The target is a DUF4183 domain-containing protein from Bacillus.

Target sequence: MNYKNRYPDCSPKRPLAILLPSHKSVENIMYHAIAKQDQFIYTNSDGLSEYNSSSILSPVEVSYFNLFINGVIQPLNTYQVESGKLTLLSENPPLAHTPITLQFIKLF

Starting nanobody (VHH), numbered sequentially: QLQLVESGGGLVQAGGSLRLSCTASGSAWMMGWFRQGPGKEREFVAVIQILGDQIYYVDSVKGRFTISRDNAKNTLYLQMNSLKSEDTAVYYCAARPSIFNLGFYWGKGTRVTVSS

Predicted structure:
Amino acid sequence: MNYKNRYPDCSPKRPLAILLPSHKSVENIMYHAIAKQDQFIYTNSDGLSEYNSSSILSPVEVSYFNLFINGVIQPLNTYQVESGKLTLLSENPPLAHTPITLQFIKLF
Amino acid sequence: QLQLVESGGGLVQAGGSLRLSCTASGSAWMMGWFRQGPGKEREFVAVIQILGDQIYYVDSVKGRFTISRDNAKNTLYLQMNSLKSEDTAVYYCAARPSIFNLGFYWGKGTRVTVSS
Repeated sequence: MNYKNRYPDCSPKRPLAILLPSHKSVENIMYHAIAKQDQFIYTNSDGLSEYNSSSILSPVEVSYFNLFINGVIQPLNTYQVESGKLTLLSENPPLAHTPITLQFIKLF
Repeated sequence: QLQLVESGGGLVQAGGSLRLSCTASGSAWMMGWFRQGPGKEREFVAVIQILGDQIYYVDSVKGRFTISRDNAKNTLYLQMNSLKSEDTAVYYCAARPSIFNLGFYWGKGTRVTVSS
């Protein structure tokens, strides 16, 4: 109750470390590709270097991931991710030239 | 601290089957199996994300291995069918307690030997 003996910083008496959430760190890692005609499997070599595409990470390396096709988030049961490989499971592939983005999120 | 105890390893002929079990002392967000063969690094085999029931396998075991769990017993299983000599390894149960833990807690391992 008496930790405020000087002009107010907004600091409580307790160490600042108790106010640092252990879960505020986020890494956003993105793989970018462009759909090719009749293609269901995308690998690291399909990554667009001009967009600084990442490699395709393993599900065991990240907290979660999302696939966007033409900016539309895809249900998890419509694709499969492995290290270096994205497999689309839908009956029809994306139209050629459609943007594909696979977002990997690491939470700390 | 999350504790993991594996069982079910042993010696089996190629083409045979084994079922591994792992009992956890508490809840986990992700559980799975890794393995380490002689002279090799530990590799991912299969994982299940508990809340979403999302299952991932390494390619070399797809169609042969099945991961499953019994929530009432807090137990994870790996059914291994059509075993090959390449499957010889120490198998480790692994778990992440929460989505914010990128590291795994590890069991002591159980040895699987596949003889030709």

All structures and binding outcomes described here are predicted by computation, not measured.

The first variant carries the binder substitutions L51→V and G52→N, and computed binding goes up. Both lie in the second binding loop, CDR2. Position 51 makes no lasting target contact with either side chain, but N52 just reaches target L76, which glycine did not. That added reach may help, though the two changes cannot be separated. This variant becomes the current lead.

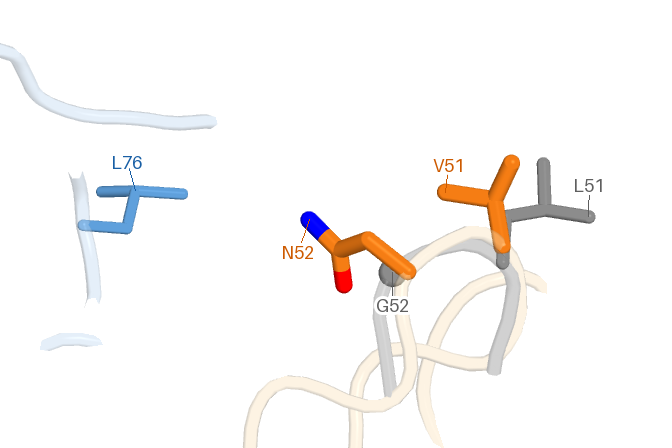
G52→N and L51→V near target L76, with old side chains gray, new ones orange and target residues blue. Dashes in these pictures mark polar contacts in a single prediction; the text goes by what most predictions agree on, which may be fewer bonds.

Y56→L with F100→M gives a poorer predicted binder. Binder Y56, just past CDR2, rests against target P59 and F65; leucine keeps P59 but trades F65 for the charged E82. In the third loop, CDR3, F100 lies against target K24, L107 and F108, whereas methionine retains only L107. Broad aromatic rings may cover these largely nonpolar patches better. Neither change is kept.

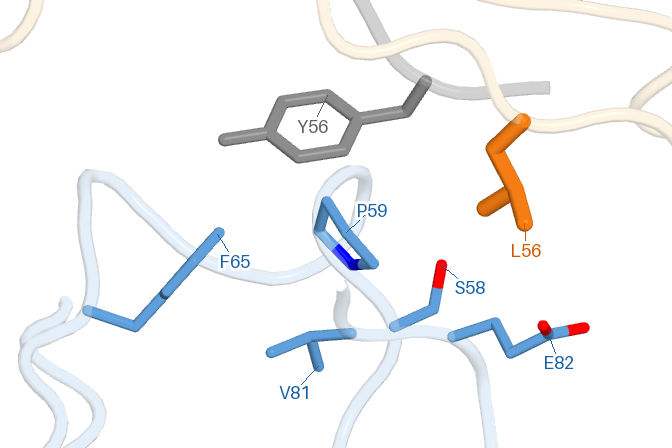
Y56→L with target S58, P59, F65, V81 and E82.

Pairing Y56→I with L102→Y is strongly disfavored by the calculation. In the current lead, L102 of CDR3 nestles against target V62, K106 and F108. Tyrosine adds bulk and a hydroxyl there, while isoleucine removes the ring that meets target P59 and F65. The variant cannot be placed reliably on the target, so either could be responsible.

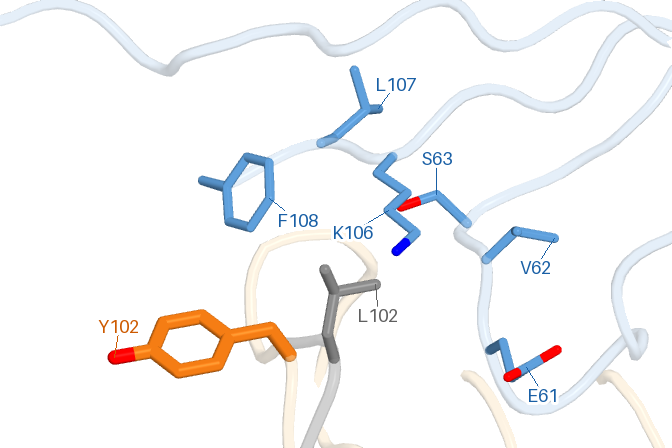
L102→Y, laid onto the earlier design's pose, with target E61, V62, S63, K106, L107 and F108.

With W29→F, Q49→N, D53→G and F104→W, the design ranks better. Packing fades to a light touch both between position 29, in CDR1, and target S63, and between position 104, in CDR3, and target V60. In CDR2, position 49 loses a glancing contact with target S63, and position 53 has no steady partner before or after. These contacts do not explain the gain. All four substitutions enter the current lead.

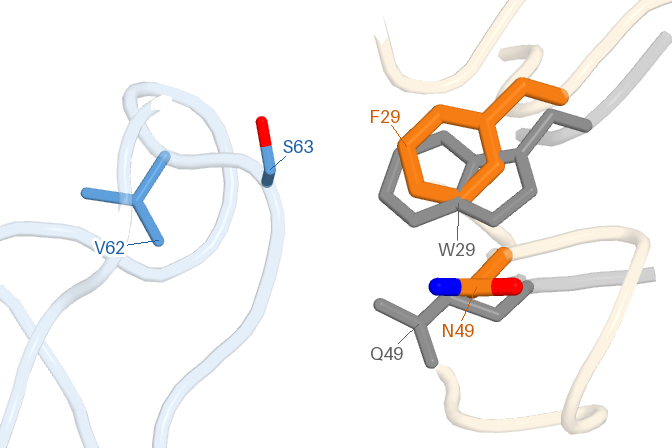
W29→F and Q49→N beside target V62 and S63.

Y56→I, I99→L and L102→W together send computed binding sharply down, leaving no dependable complex. Binder I99 ordinarily hydrogen-bonds through its backbone to target S63 and packs against S63 and L107. Leucine shifts its branch point, tryptophan may crowd the site at target V62, K106 and F108, and binder position 56 again loses its ring. The current lead stands.

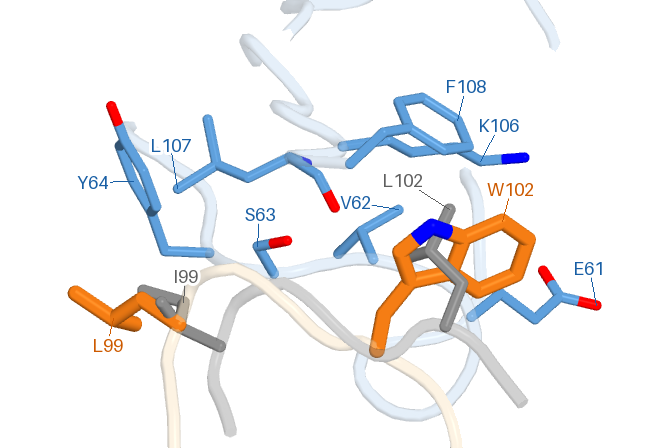
L102→W and I99→L with target E61 through Y64 and K106 through F108.

A variant bearing M31→W, N101→E and G103→D is more likely to bind, by the model. None of the old residues steadily touches the target, and of the new ones only E101 grazes target L107. Elsewhere, binder F29 now packs against target S63, and binder M30 and W104 against target V60. Meanwhile binder Y56, F100 and L102 let go of target F65, F108 and V62, respectively. The benefit may therefore be indirect, arising as the loops resettle. The current lead takes on all three changes.

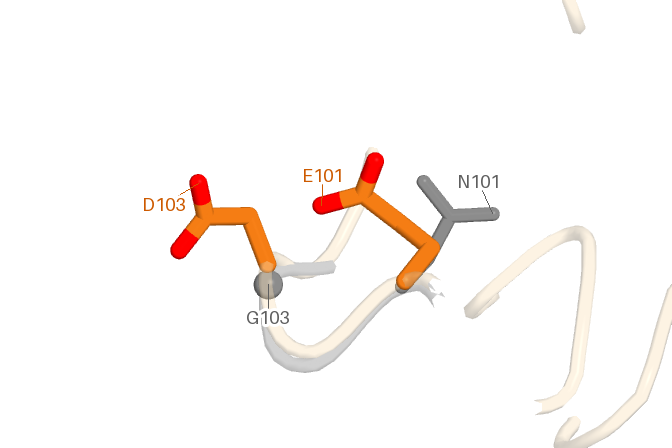
N101→E and G103→D, with no target residue near enough to draw.

The combination A28→S, N52→G, P97→A and E101→D ranks worse and is dropped. Binder N52 by now sits against target L76, and glycine gives up that contact. Positions 28 and 97 remain without steady partners, and D101 brushes target L107 as glutamate did. Lost packing is a plausible cause, although removing proline could also loosen CDR3.

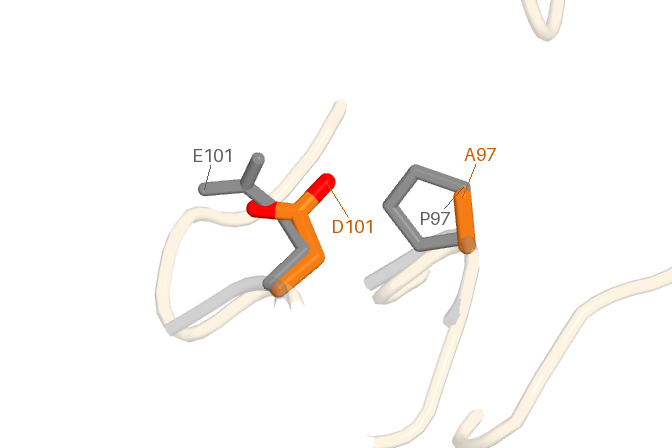
E101→D and P97→A, with no target residue within drawing range.

Introducing V47→Y, N52→I, F100→D and E101→M yields a much poorer predicted binder. Tyrosine at framework position 47 adds target P59 to the existing V60 contact, while I52 and M101 keep their predecessors' partners. D100 forms a salt bridge with target K24 and still meets L107. Among other shifts, binder Y56 leaves target P59 for Q80. The larger Y47 may displace Y56, and the salt bridge may not repay the cost of putting a charge beside a leucine.

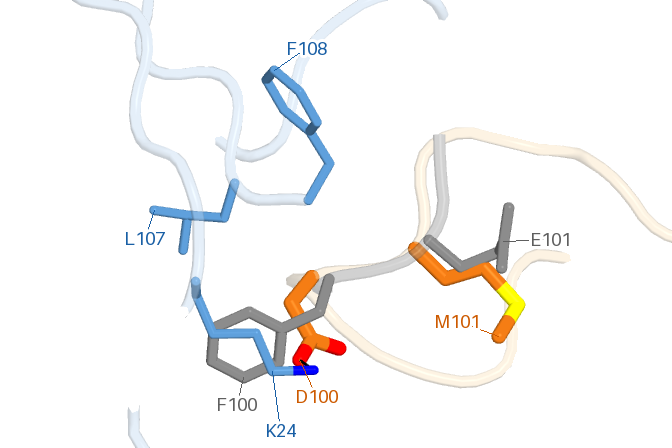
F100→D and E101→M with target K24, L107 and F108.

Computed binding falls steeply with F29→I, F100→M and L102→R, and no reliable arrangement emerges. The binder loses the rings that meet target S63 and target K24 and L107. Arginine also brings a positive charge to where leucine lay against target K106 and F108, so repulsion from the lysine may contribute.

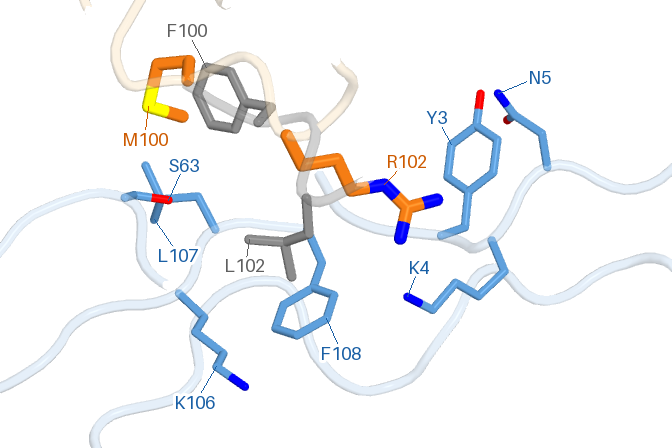
L102→R and F100→M with target Y3 through N5, S63 and K106 through F108.

The calculation heavily disfavors N52→M with Q54→W. Both original CDR2 amides lean on target L76. Methionine instead skims target S63 and Y64, and tryptophan finds no steady partner. Binder F29 also loses its packing against target S63, and the salt bridge from binder K62 to target E82 breaks. The larger side chains appear to disturb how the whole binder sits.

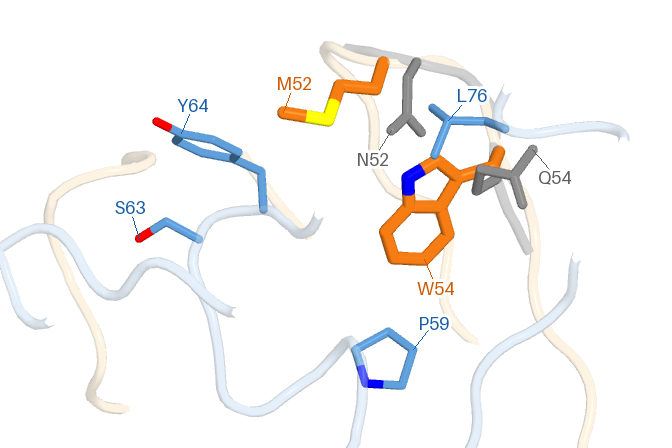
Q54→W and N52→M with target P59, S63, Y64 and L76.

A28→T, M30→R, W31→M and E101→D make binding far less likely, by the model, with no trustworthy complex to inspect. Of the replaced residues, only M30 in CDR1 packs against the target, at V60, a nonpolar partner ill suited to arginine's charge. Reverting W31 may also undo an indirect benefit.

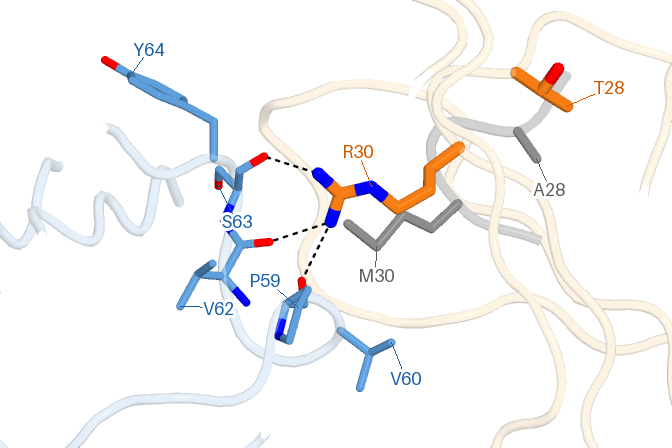
M30→R and A28→T with target P59, V60, V62, S63 and Y64.

Y56→I and I99→L, this time with L102 left intact, rank far worse. Binder Y56 spans target P59 and V60, but isoleucine reaches only P59. L99 preserves the backbone hydrogen bond and packing of I99, while binder F29 and M30 stop packing against target S63 and V60. The contacts point more toward the lost tyrosine, though neither substitution is tested alone.

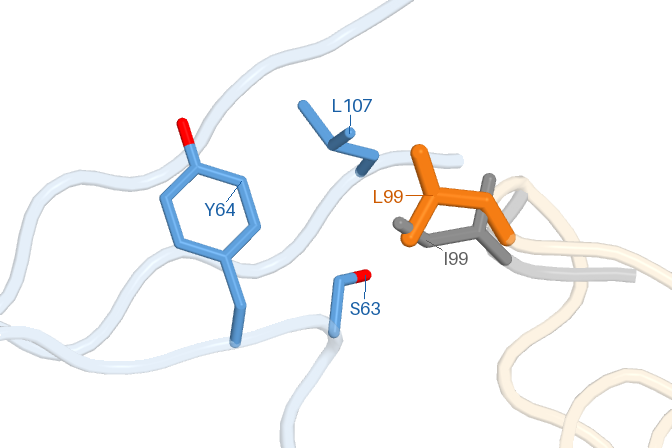
I99→L with target S63, Y64 and L107.

A much poorer predicted binder results from F29→L, R96→K, F100→L and L102→D. Its position on the target is unresolved. In the current lead, R96 of CDR3 hydrogen-bonds to the backbone of target V60 and V62. Lysine keeps the charge but lacks the flat guanidinium group that can bridge carbonyls. The variant also sheds aromatic surface at 29 and 100 and replaces a nonpolar partner of target F108 with a carboxylate.

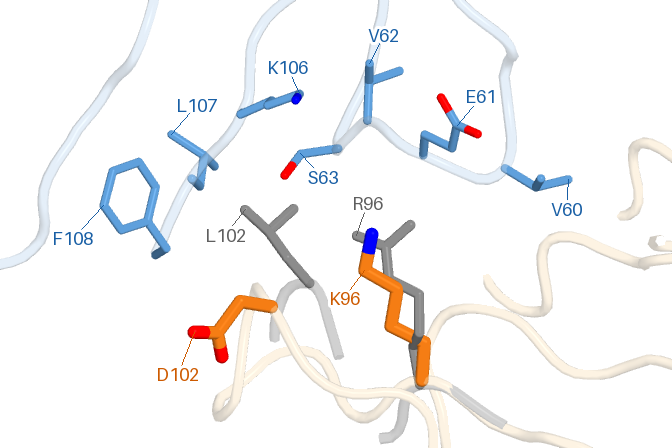
L102→D and R96→K, laid onto the earlier design's pose, with target V60 through S63 and K106 through F108.

With E101→M and W104→L, computed binding drops a long way, and no dependable complex forms. Binder E101 only grazes target L107, whereas W104 rests on target V60. Leucine may be too small to cover that valine, although losing the glutamate could also alter the loop.

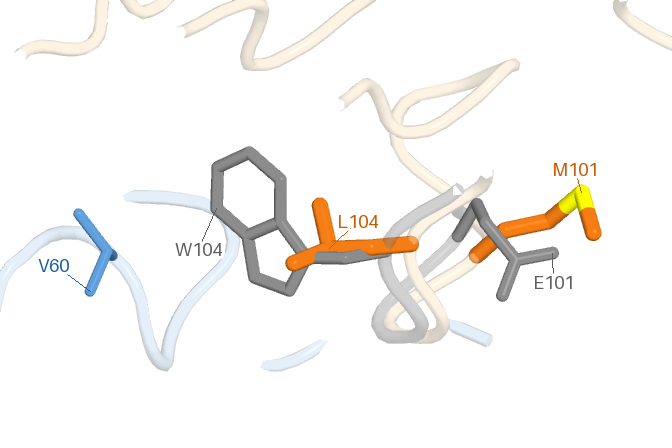
W104→L and E101→M with target V60.

N52→H, R96→K and W104→S are strongly disfavored by the calculation. They alter the binder's partner for target L76, its hydrogen-bond donor to the target backbone, and its ring over target V60. Small, polar serine is an unlikely stand-in for tryptophan, but without a credible complex the loss cannot be apportioned.

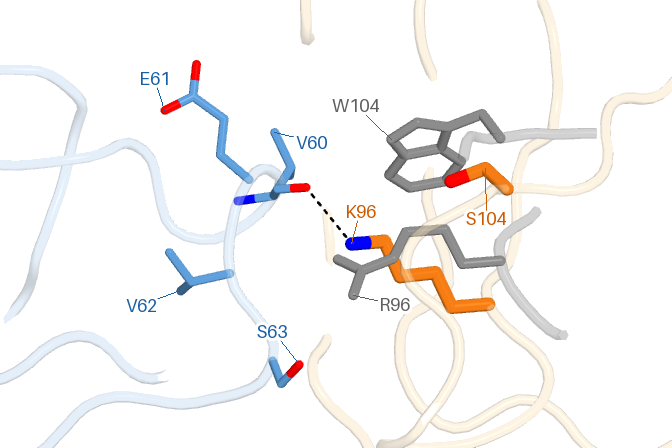
R96→K and W104→S with target V60, E61, V62 and S63.

R96→N with I99→L ranks far worse, and its placement is likewise uncertain. Asparagine is neutral and probably too short to reach the backbone of target V60 and V62 as arginine does. Leucine at 99 kept its contacts with target S63 and L107 in an earlier variant, which casts suspicion on position 96, yet every variant containing L99 fares badly.

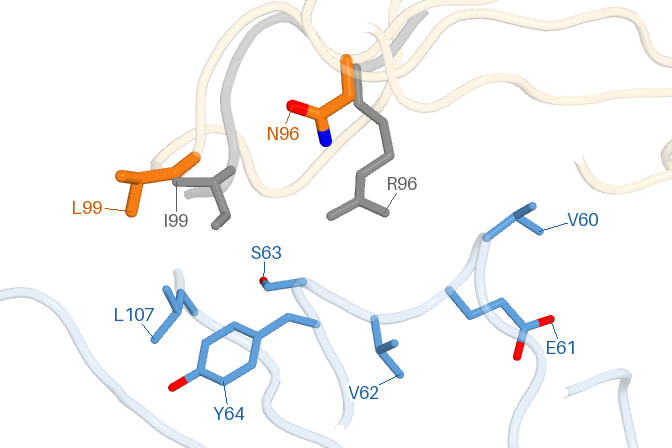
I99→L and R96→N, laid onto the earlier design's pose, with target V60 through Y64 and L107.

The best design overall is the current lead, a far better predicted binder than the start, with a confidently modelled interface. It carries W29→F, M31→W, Q49→N, L51→V, G52→N, D53→G, N101→E, G103→D and F104→W.

Final sequence: QLQLVESGGGLVQAGGSLRLSCTASGSAFMWGWFRQGPGKEREFVAVINIVNGQIYYVDSVKGRFTISRDNAKNTLYLQMNSLKSEDTAVYYCAARPSIFELDWYWGKGTRVTVSS

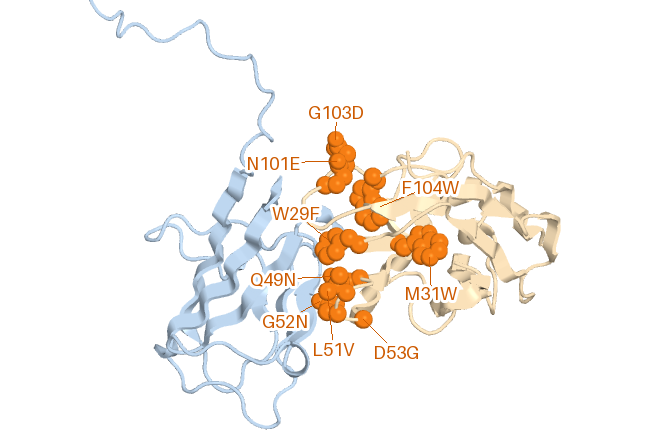
The final complex, with the target pale blue, the binder pale orange and side chains that differ from the start as orange spheres.

The predictions favor a binder that surrounds target V60 with nonpolar and aromatic side chains, here M30, F44, V47, W104 and Y56, the last also covering target P59. They favor keeping arginine at binder position 96 for hydrogen bonds to the target backbone, and I99 and an aromatic residue at 29 against target S63. The target's K106 to F108 stretch is best served by phenylalanine at 100 and leucine at 102. Binder amides N52 and Q54 suit the site at target L76, and binder K62 pairs with target E82, despite the like charge of binder D59 nearby.

Disfavored variants include those that remove the rings at binder positions 56, 100 or 104, replace R96 or I99, put charge at 30, 100 or 102, or add bulk at 47, 52, 54 or 102. Because substitutions always come in groups, each of these preferences is an inference. Overall, the predictions favor preserving the central contacts, exchanging one aromatic ring for another at 29 and 104, and varying the loop residues that have little direct contact with the target.